Engineer: This site mixes aromatic rings, which favor being covered, with polar and charged groups, which are costly to bury without a partner. It belongs to a bacterial winged helix-turn-helix domain-containing protein, and our binder is a nanobody.

Target: MYLDYNNRIAFHKNRKINLTVKEFDILFFLASYPGQVFTHRQIYETVWGKEYFCDEGNVTAHIGHIRKKIELDPRNPVFIQTVRGIGYKFAKK

Starting nanobody: QVQLQESGGGLVQPGGSLRLSCAASGSISSFILLGWYRQPPGKQREWVATITRFGTIMYADSVKGRFAISRDNAKNTVYLQMNDLKPEDTAVYYCNAKSYRSNSWGQGTQVTVSS

This is the structural model for those sequences.
């Protein structure tokens, strides 16, 4: 998978994946630290800034939307992995 | 591309402190992610700490409570204050800055913690 940071476009198997601004920024953040687990709060504060309003469902919904766009099977994700009770990580290569 | 130069490494006894500096050749205020990594002898480079453009700070579990990352945008410098140093903190420490167009690394500074 390849990220074009300038145009906020993801490519997978030569297919262009159109992400919203927030979807791309979440993917960019997680992919910057492969294998590191980040909480909903850490993801939210990194992507939205310091204006956290207890919106863990917003991060979860965005992860779901990203998975539908980048995962072959969103129910068995290989890029963005859930760490139950903690948060999310991007897979190590 | 912004160039990064680390300084402040050296030899220190266990329990000691060091402050690393990372001077940038240009503005750091536009970088999305500013951080520190380290490479212990014979091991892969590992993440240590990040400060985002919004000021969110994150640490690897192994350094929480002992290390503090900060930045001074006016001086285009990122800092890593390292306290209560342990032999396992021995590594080459690298500064990293990521933006839309760049992923910049410094040359590294050696930190050795030995009695």
């Amino acid at each position: 998978m390849y990220l074009d940071y300038n145009n906020r476009i993801a490519f997978h198997k030569n297919r262009k994946i159109n992400l919203t601004v927030k979807e791309f920024d979440i993917l960019f953040f997680l992919a910057s630290y492969p294998g590191q687990v980040f909480t909903h709060r850490q993801i939210y504060e990194t992507v939205w800034g310091k204006e956290y309003f207890c919106d863990e469902g917003n991060v979860t919904a965005h992860i779901g939307h990203i998975r539908k766009k980048i995962e072959l099977d969103p129910r068995n994700p290989v890029f963005i992995q859930t760490v139950r009770g903690i948060g999310y990580k991007f897979a190590k290569k | 591309q912004v160039q990064l130069q680390e300084s402040g490494g050296g030899l220190v006894q266990p329990g000691g402190s060091l402050r690393l500096s990372c001077a940038a050749s240009g503005s750091i205020s536009s970088f999305i992610l500013l951080g520190w990594y380290r490479q212990p002898p014979g091991k892969q480079r590992e993440w240590v700490a990040t400060i985002t453009r919004f000021g969110t700070i994150m640490y690897a579990d192994s350094v929480k409570g002992r290390f503090a990352i900060s930045r001074d945008n006016a001086k285009n410098t990122v800092y890593l204050q390292m306290n209560d140093l342990k032999p396992e903190d021995t590594a080459v420490y690298y500064c990293n800055a990521k933006s839309y167009r760049s992923n910049s690394w410094g040359q590294g500074t050696q930190v050795t913690v030995s009695s």

Analyst: Every structure and binding outcome here is computed, with no measurement behind it. Numbering runs sequentially along each chain, without an antibody scheme. Each mutant is a nanobody variant made from, and compared with, the template, our best design so far.

Engineer: Is p.Leu33Glu + p.Phe54Ile + p.Thr56Ser predicted to bind worse than the starting template?

Analyst: Yes, worse, with no reliable placement on the target. Leu33 in CDR1 lies against target Phe28 and Tyr33, probably a poor home for a carboxylate. The CDR2 substitutions also alter side chains near target Gly49, Glu45 and Thr46, so the blame may be shared.

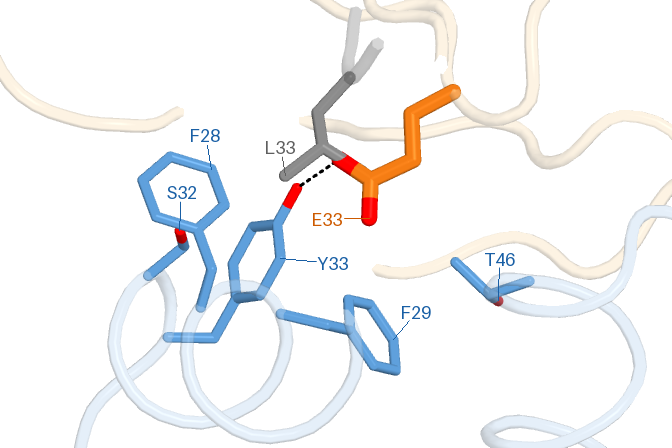
p.Leu33Glu near target Phe28 and Tyr33, with the old side chain gray, the new one orange and target residues blue. Only one of the repeated predictions is pictured each time, with dashes for its possible hydrogen bonds; the text follows the consensus of the predictions, so the two can differ.

Engineer: Does p.Thr52Ile + p.Tyr100Trp reduce the predicted affinity?

Analyst: Yes, it reduces it, and the binding mode becomes uncertain. Thr52 meets target Thr46, while Tyr100 in CDR3 touches target Tyr5 and hydrogen-bonds to target Arg8. Both replacements are bulkier and lack a hydroxyl, and either could spoil the fit.

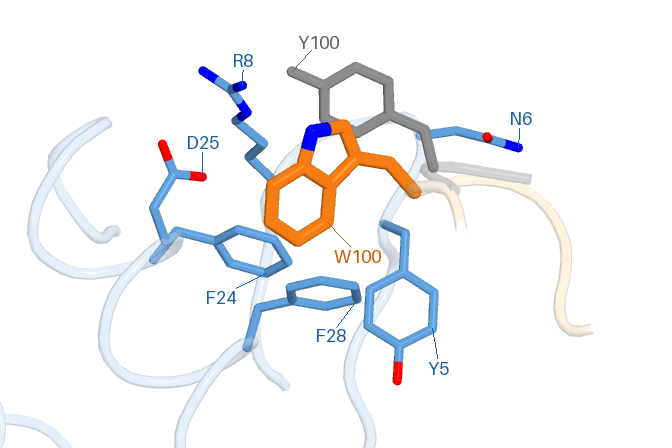
p.Tyr100Trp, laid onto the earlier pose, near target Tyr5 and Arg8.

Engineer: Which should bind more tightly, p.Phe54Tyr + p.Ser99Asp or the template?

Analyst: The mutant, by prediction, so it becomes the template. Tyr54 keeps phenylalanine's contact with target Gly49 and adds target Thr46, while Asp99, like serine, only grazes target Phe28. Tyrosine's longer reach may help, though neither substitution is isolated.

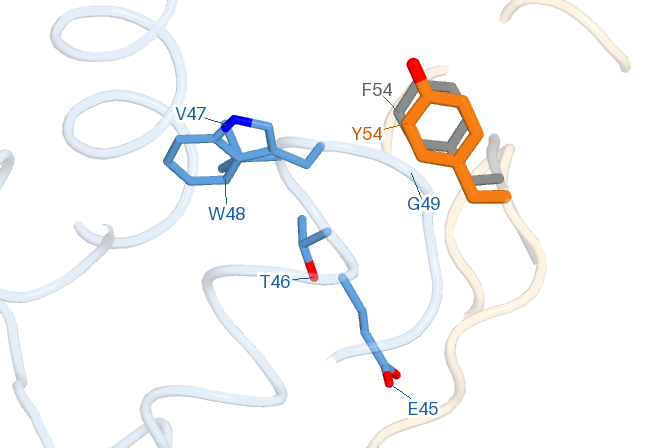
p.Phe54Tyr near target Thr46 and Gly49.

Engineer: What would you expect p.Tyr100Leu + p.Arg101Ser to do to binding?

Analyst: Probably weaken it greatly, and no dependable complex emerges. In this template Tyr100 lies among target Tyr5, Arg8, Phe24 and Phe28, hydrogen-bonding to Arg8 and Asp25. Leucine's side chain cannot make those bonds, and serine may fall short of target Asn6, which Arg101 touches.

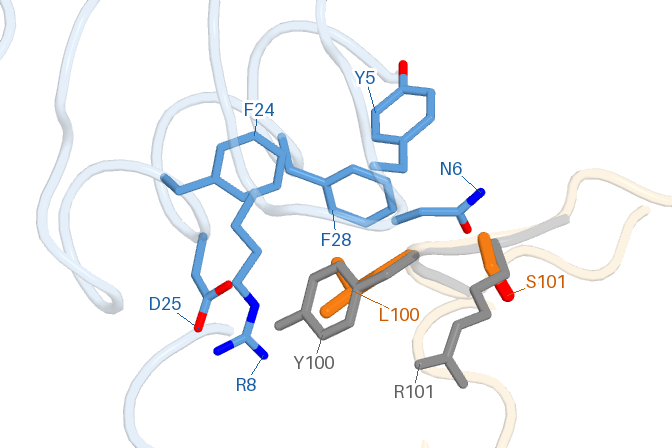
p.Tyr100Leu + p.Arg101Ser, laid onto the earlier pose, near target Tyr5, Asn6 and Asp25.

Engineer: How does p.Thr50Trp + p.Met58His + p.Arg101His change binding?

Analyst: It sharply erodes predicted binding, leaving the orientation unresolved. Thr50 hydrogen-bonds to target Tyr33, where tryptophan may be too large. Histidine puts a polar ring where Met58 meets target Phe29, Phe38 and Gln42, and shortens the side chain facing target Asn6.

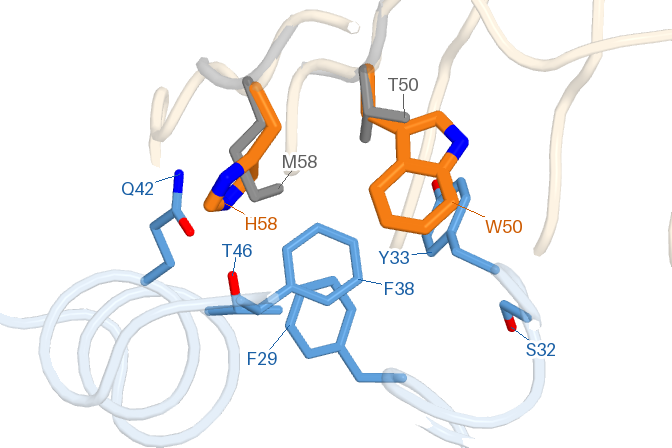
p.Met58His + p.Thr50Trp, laid onto the earlier pose, near target Phe29, Tyr33 and Phe38.

Engineer: Does p.Thr50Val + p.Tyr54Leu leave binding better or worse?

Analyst: Far worse in the prediction, with no settled arrangement. Valine has threonine's shape but no hydroxyl for target Tyr33, and leucine removes the ring lying against target Thr46 and Gly49. Either loss could matter.

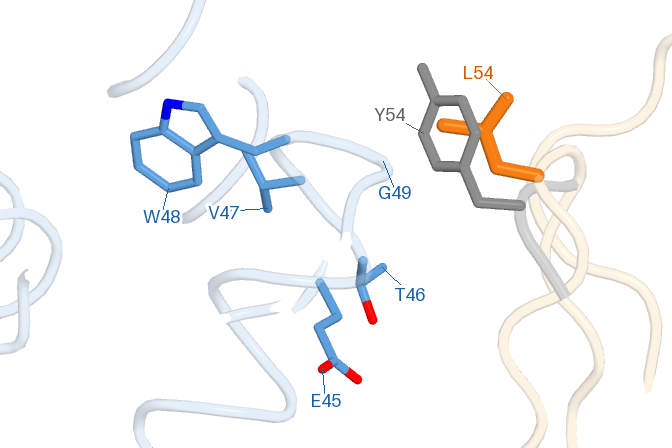
p.Tyr54Leu near target Thr46 and Gly49.

Engineer: Is p.Arg53Lys + p.Met58Leu a worse binder than the template?

Analyst: No, it is predicted to bind about the same, so the template stays. Position 53 remains positive, without a lasting partner. Leu58 keeps target Phe29 and Gln42 but loses Phe38, and the binder's Thr52 and Tyr54 release target Thr46. Those contacts appear dispensable here.

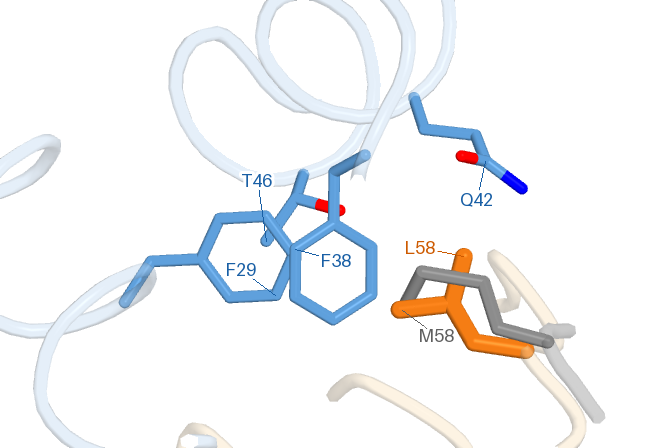
p.Met58Leu near target Phe29, Phe38 and Gln42.

Engineer: Does p.Leu33Phe + p.Gly55Asp reduce affinity?

Analyst: No, it raises predicted affinity, and both substitutions carry forward. Phe33 keeps leucine's contacts with target Phe28 and Tyr33 and extends to target Phe29, Ser32 and Thr46, although the binder's Thr52 and Tyr54 lose Thr46. A ring plausibly fills this aromatic hollow better. Asp55 finds no regular partner, but could still influence its loop.

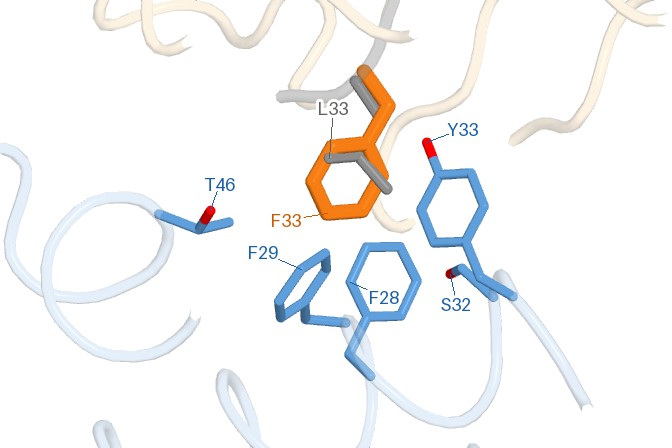
p.Leu33Phe among target Phe28, Phe29, Ser32, Tyr33 and Thr46.

Engineer: Which binds more tightly, p.Tyr54Arg + p.Met58Ser + p.Arg101Gly or the template?

Analyst: The template, by a wide predicted margin, and the mutant cannot be placed with confidence. It gives up the ring beside target Gly49, the hydrophobic cover over target Phe29 and Phe38, and the arginine now hydrogen-bonding to target Asn6. Their separate costs are unknown.

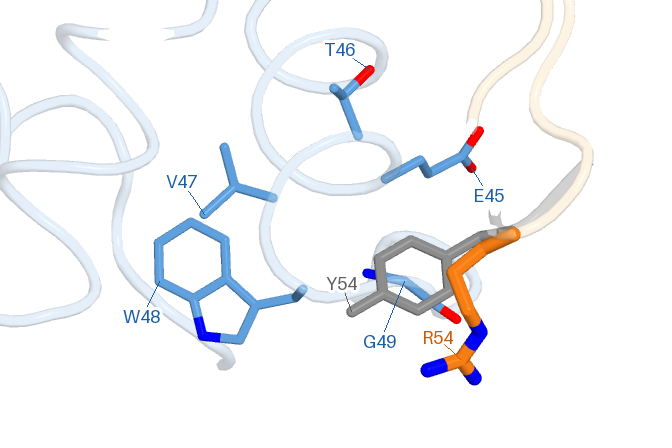
p.Tyr54Arg, laid onto the earlier pose, near target Thr46 and Gly49.

Engineer: What do you expect from p.Phe33Trp + p.Tyr54Arg?

Analyst: Probably much weaker binding, without a trustworthy pose. Tryptophan may overfill the hollow around target Phe28, Phe29 and Tyr33. But arginine again replaces the ring beside target Gly49, so this does not establish a size limit at binder position 33.

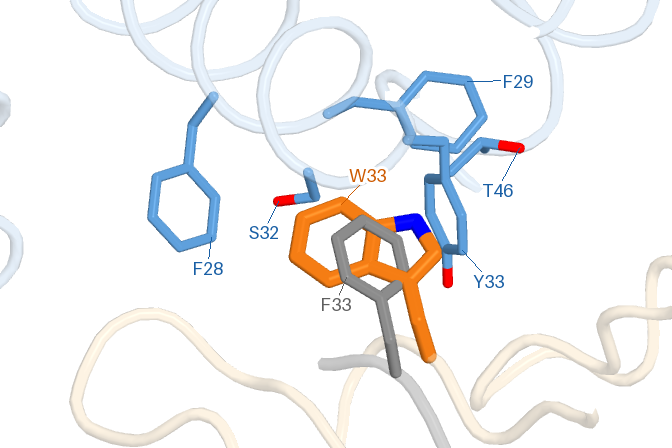
p.Phe33Trp among target Phe28, Phe29 and Tyr33.

Engineer: How does p.Thr56Val + p.Ile57Leu + p.Met58Leu change binding?

Analyst: It boosts predicted binding, giving a new template. Thr56 only brushes target Glu45 and Thr46, whereas Val56 rests against Glu45, perhaps along its carbon chain. Leu57 stays off the interface, Leu58 again gives up target Phe38, and the binder's Tyr54 regains target Thr46. Since Leu58 appeared earlier in a neutral pair, Val56 is a plausible contributor, though unproven.

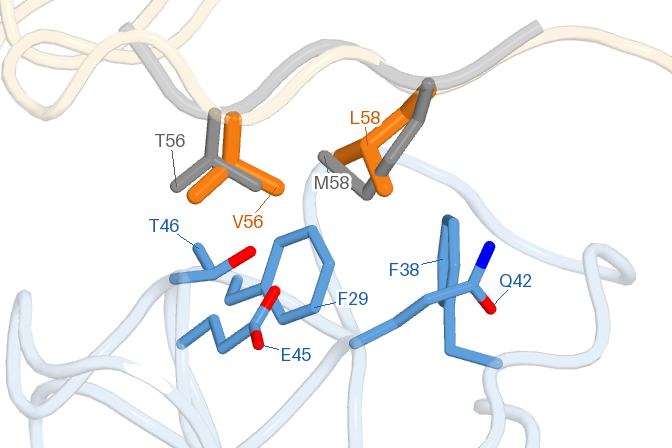
p.Met58Leu + p.Thr56Val near target Phe29, Gln42 and Glu45.

Engineer: Is binding better or worse with p.Leu58Phe + p.Tyr100Gln + p.Arg101Ser?

Analyst: Far worse, as modelled, and the docking is uncertain. Glutamine can hydrogen-bond, but lacks the ring that Tyr100 sets against target Tyr5, Phe24 and Phe28. Serine may not reach target Asn6, and phenylalanine could crowd target Phe29 and Gln42.

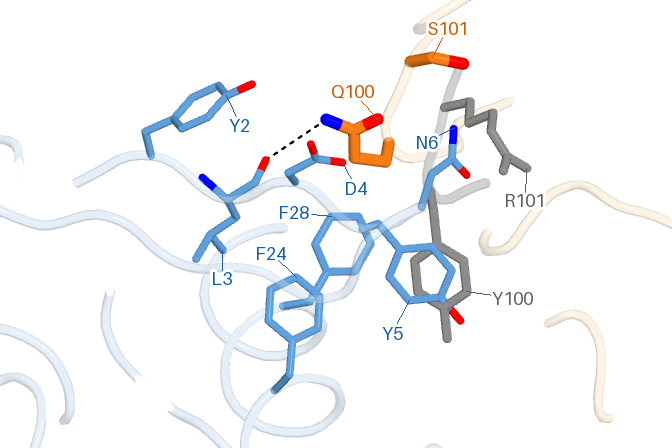
p.Tyr100Gln + p.Arg101Ser near target Tyr5, Asn6, Phe24 and Phe28.

Engineer: Is p.Val56Leu + p.Asp99Trp a worse binder than the template?

Analyst: Yes, it is predicted to bind far worse. Leu56 touches target Thr46 as well as Glu45, but Trp99 finds no stable partner, and neighboring Lys98 loses its contact with target Phe28 and its hydrogen bond to target Ser32. The bulky ring may disturb CDR3, so an added contact elsewhere need not pay.

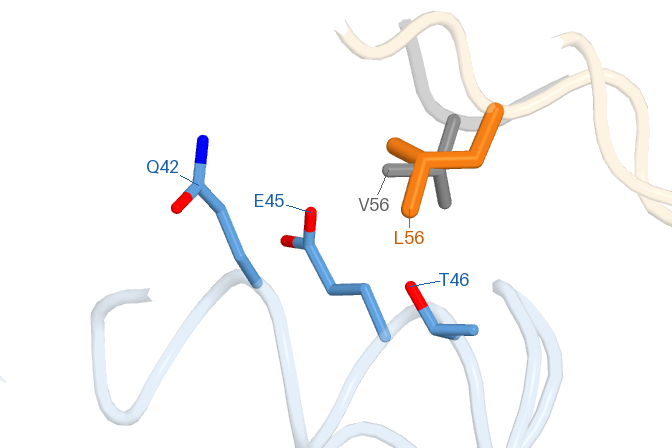
p.Val56Leu near target Glu45 and Thr46.

Engineer: Does p.Thr50Val + p.Asp99Phe reduce affinity?

Analyst: Yes, it greatly reduces predicted affinity, with no convincing bound arrangement. Valine again removes the hydroxyl that bonds to target Tyr33, while a large ring replaces an aspartate that scarcely reaches target Phe28. Both kinds of change occur in earlier losing mutants, so neither can be singled out.

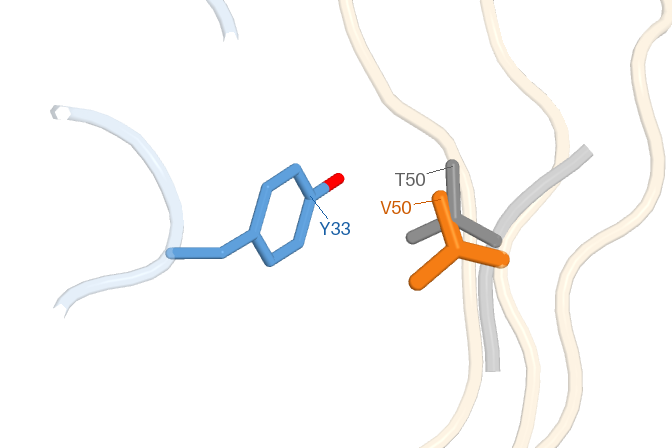
p.Thr50Val beside target Tyr33.

Engineer: Which binds more tightly, p.Phe33Asp + p.Lys98Phe + p.Arg101Tyr or the template?

Analyst: The template is predicted to be far tighter, and the mutant's position is unresolved. Aspartate puts a charge in the aromatic hollow, as glutamate did, where shedding its water is probably costly. The mutant also replaces the residues that hydrogen-bond to target Ser32 and Asn6.

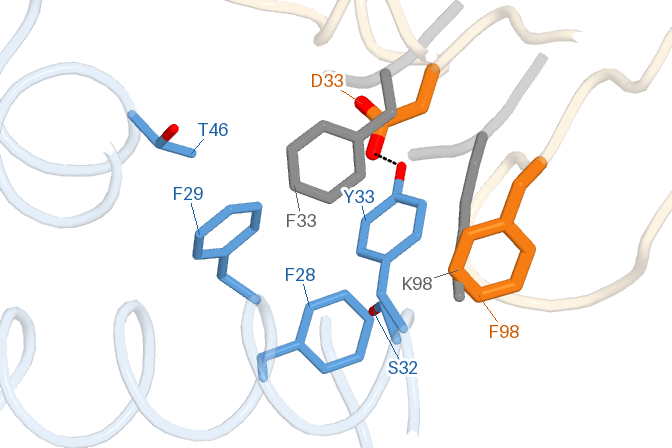
p.Phe33Asp + p.Lys98Phe near target Phe28, Ser32 and Tyr33.

Engineer: What should p.Arg53Ser + p.Asp99Ser do to binding?

Analyst: Probably weaken it. Neither arginine nor serine at binder position 53 holds on to the target, and Ser99 skims target Phe28 just as aspartate does. The contacts do not explain this loss.

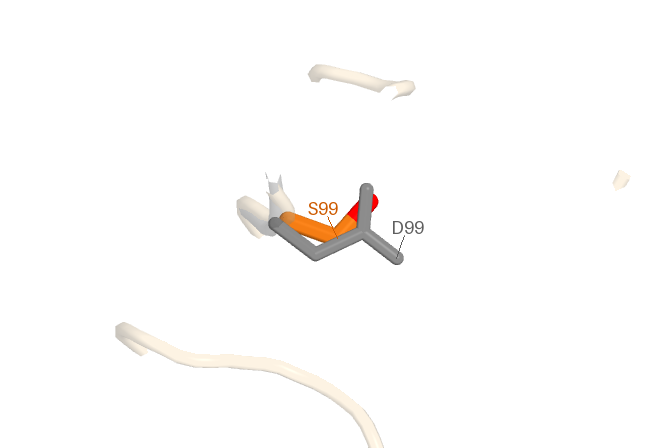
p.Asp99Ser, with no target residue close enough to be drawn.

Engineer: How does p.Thr52Gln + p.Tyr100Leu change binding?

Analyst: It severely erodes predicted binding, and no clear pose remains. Thr52 has only slight contact with target Thr46, though a longer glutamine could intrude. The likelier cost is losing tyrosine's ring among target Tyr5, Phe24 and Phe28, along with its hydrogen bond to target Asp25.

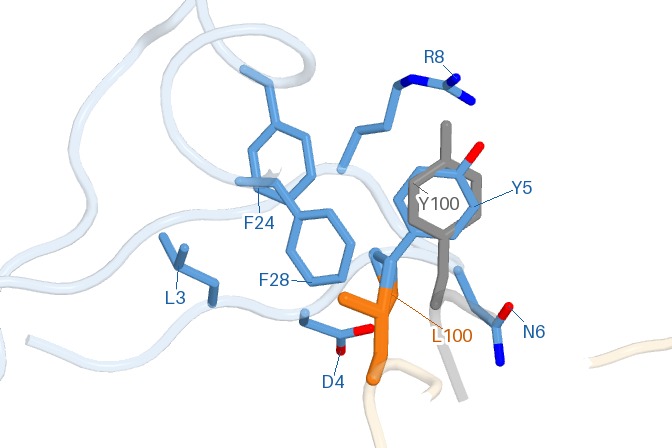
p.Tyr100Leu near target Tyr5, Phe24 and Phe28.

Engineer: Does p.Ile32Phe + p.Lys98Arg + p.Tyr100Val leave binding better or worse?

Analyst: Far worse, by prediction. Phe32 keeps isoleucine's contact with target Phe28. Arg98 still touches target Ser32 but loses that hydrogen bond and Phe28, so keeping the charge does not preserve lysine's fit. Val100 meets target Tyr5 and Asn6, giving up Phe24, Phe28 and Asp25. The binder's Phe33 also loses target Thr46.

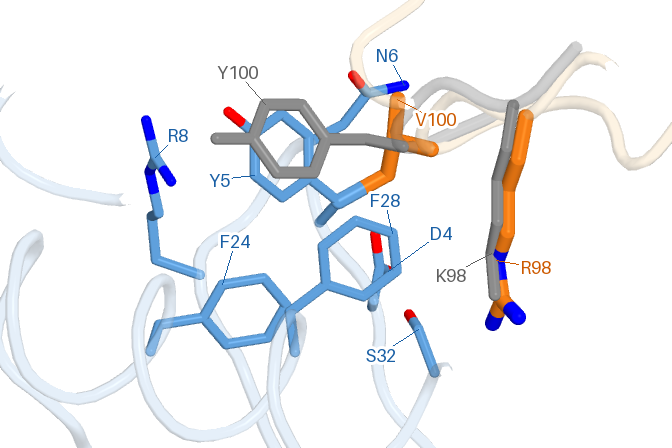
p.Tyr100Val + p.Lys98Arg near target Tyr5, Phe24, Phe28 and Ser32.

Engineer: Is p.Asp99Ser + p.Arg101Thr a worse binder than the template?

Analyst: No, predicted binding is about the same, and the template stays. Ser99 still grazes target Phe28, while Thr101 trades arginine's hydrogen bond to target Asn6 for faint contact with target Tyr5 and Asn6. That bond therefore looks dispensable. The tolerance of Ser99 here also hints that p.Arg53Ser caused the earlier loss.

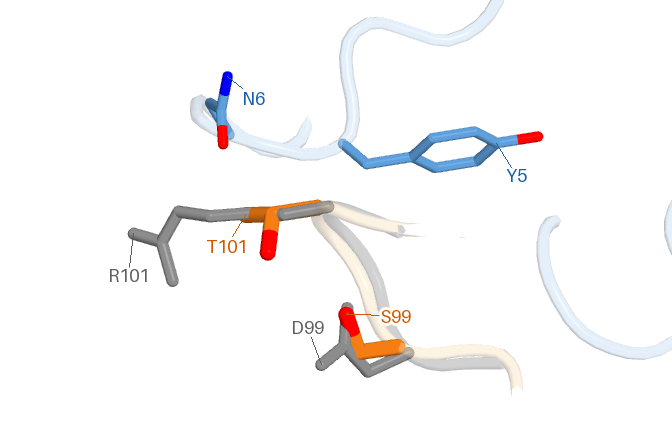
p.Arg101Thr + p.Asp99Ser, with target Tyr5 and Asn6 drawn.

Engineer: Which design comes out best overall?

Analyst: The one carrying p.Leu33Phe + p.Phe54Tyr + p.Gly55Asp + p.Thr56Val + p.Ile57Leu + p.Met58Leu + p.Ser99Asp. It is predicted to bind far better than the start, with moderate confidence in its interface.

Final nanobody: QVQLQESGGGLVQPGGSLRLSCAASGSISSFIFLGWYRQPPGKQREWVATITRYDVLLYADSVKGRFAISRDNAKNTVYLQMNDLKPEDTAVYYCNAKDYRSNSWGQGTQVTVSS

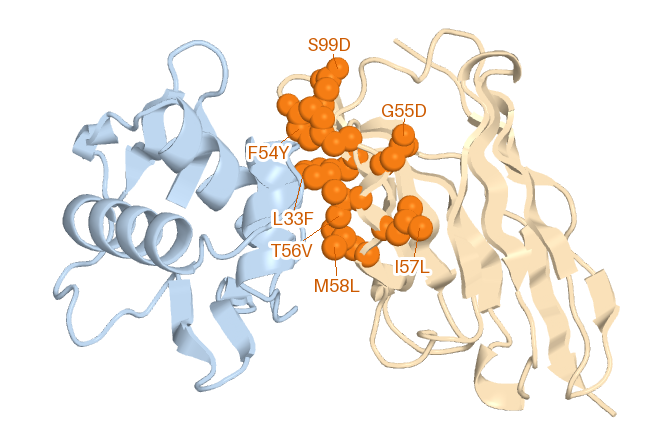
The whole final complex, with the target pale blue, the binder pale orange and side chains that differ from the start as orange spheres.

Engineer: What does this target want from a binder?

Analyst: The predictions favor rings against its aromatic surface, supported by well-placed hydrogen bonds. The binder's Phe33 fills the hollow around target Phe28, Phe29 and Tyr33, flanked by binder Ile32 and framework Trp47. Tyr100 brings both a ring for target Tyr5, Phe24 and Phe28 and a hydroxyl suited to target Asp25, and every mutant replacing it fares worse. Binder Thr50 and Lys98 hydrogen-bond to target Tyr33 and Ser32, respectively.

Along CDR2, they favor tyrosine at 54 beside target Thr46 and Gly49, valine at 56 against target Glu45, and leucine or methionine at 58 over target Phe29. Binder position 101 looks more forgiving.

Because the substitutions come in groups, each preference is an inference. With that caution, the predictions favor avoiding acids at binder position 33, bulky rings at 99, and the loss of the hydroxyl at 50, the ring at 54 or the tyrosine at 100.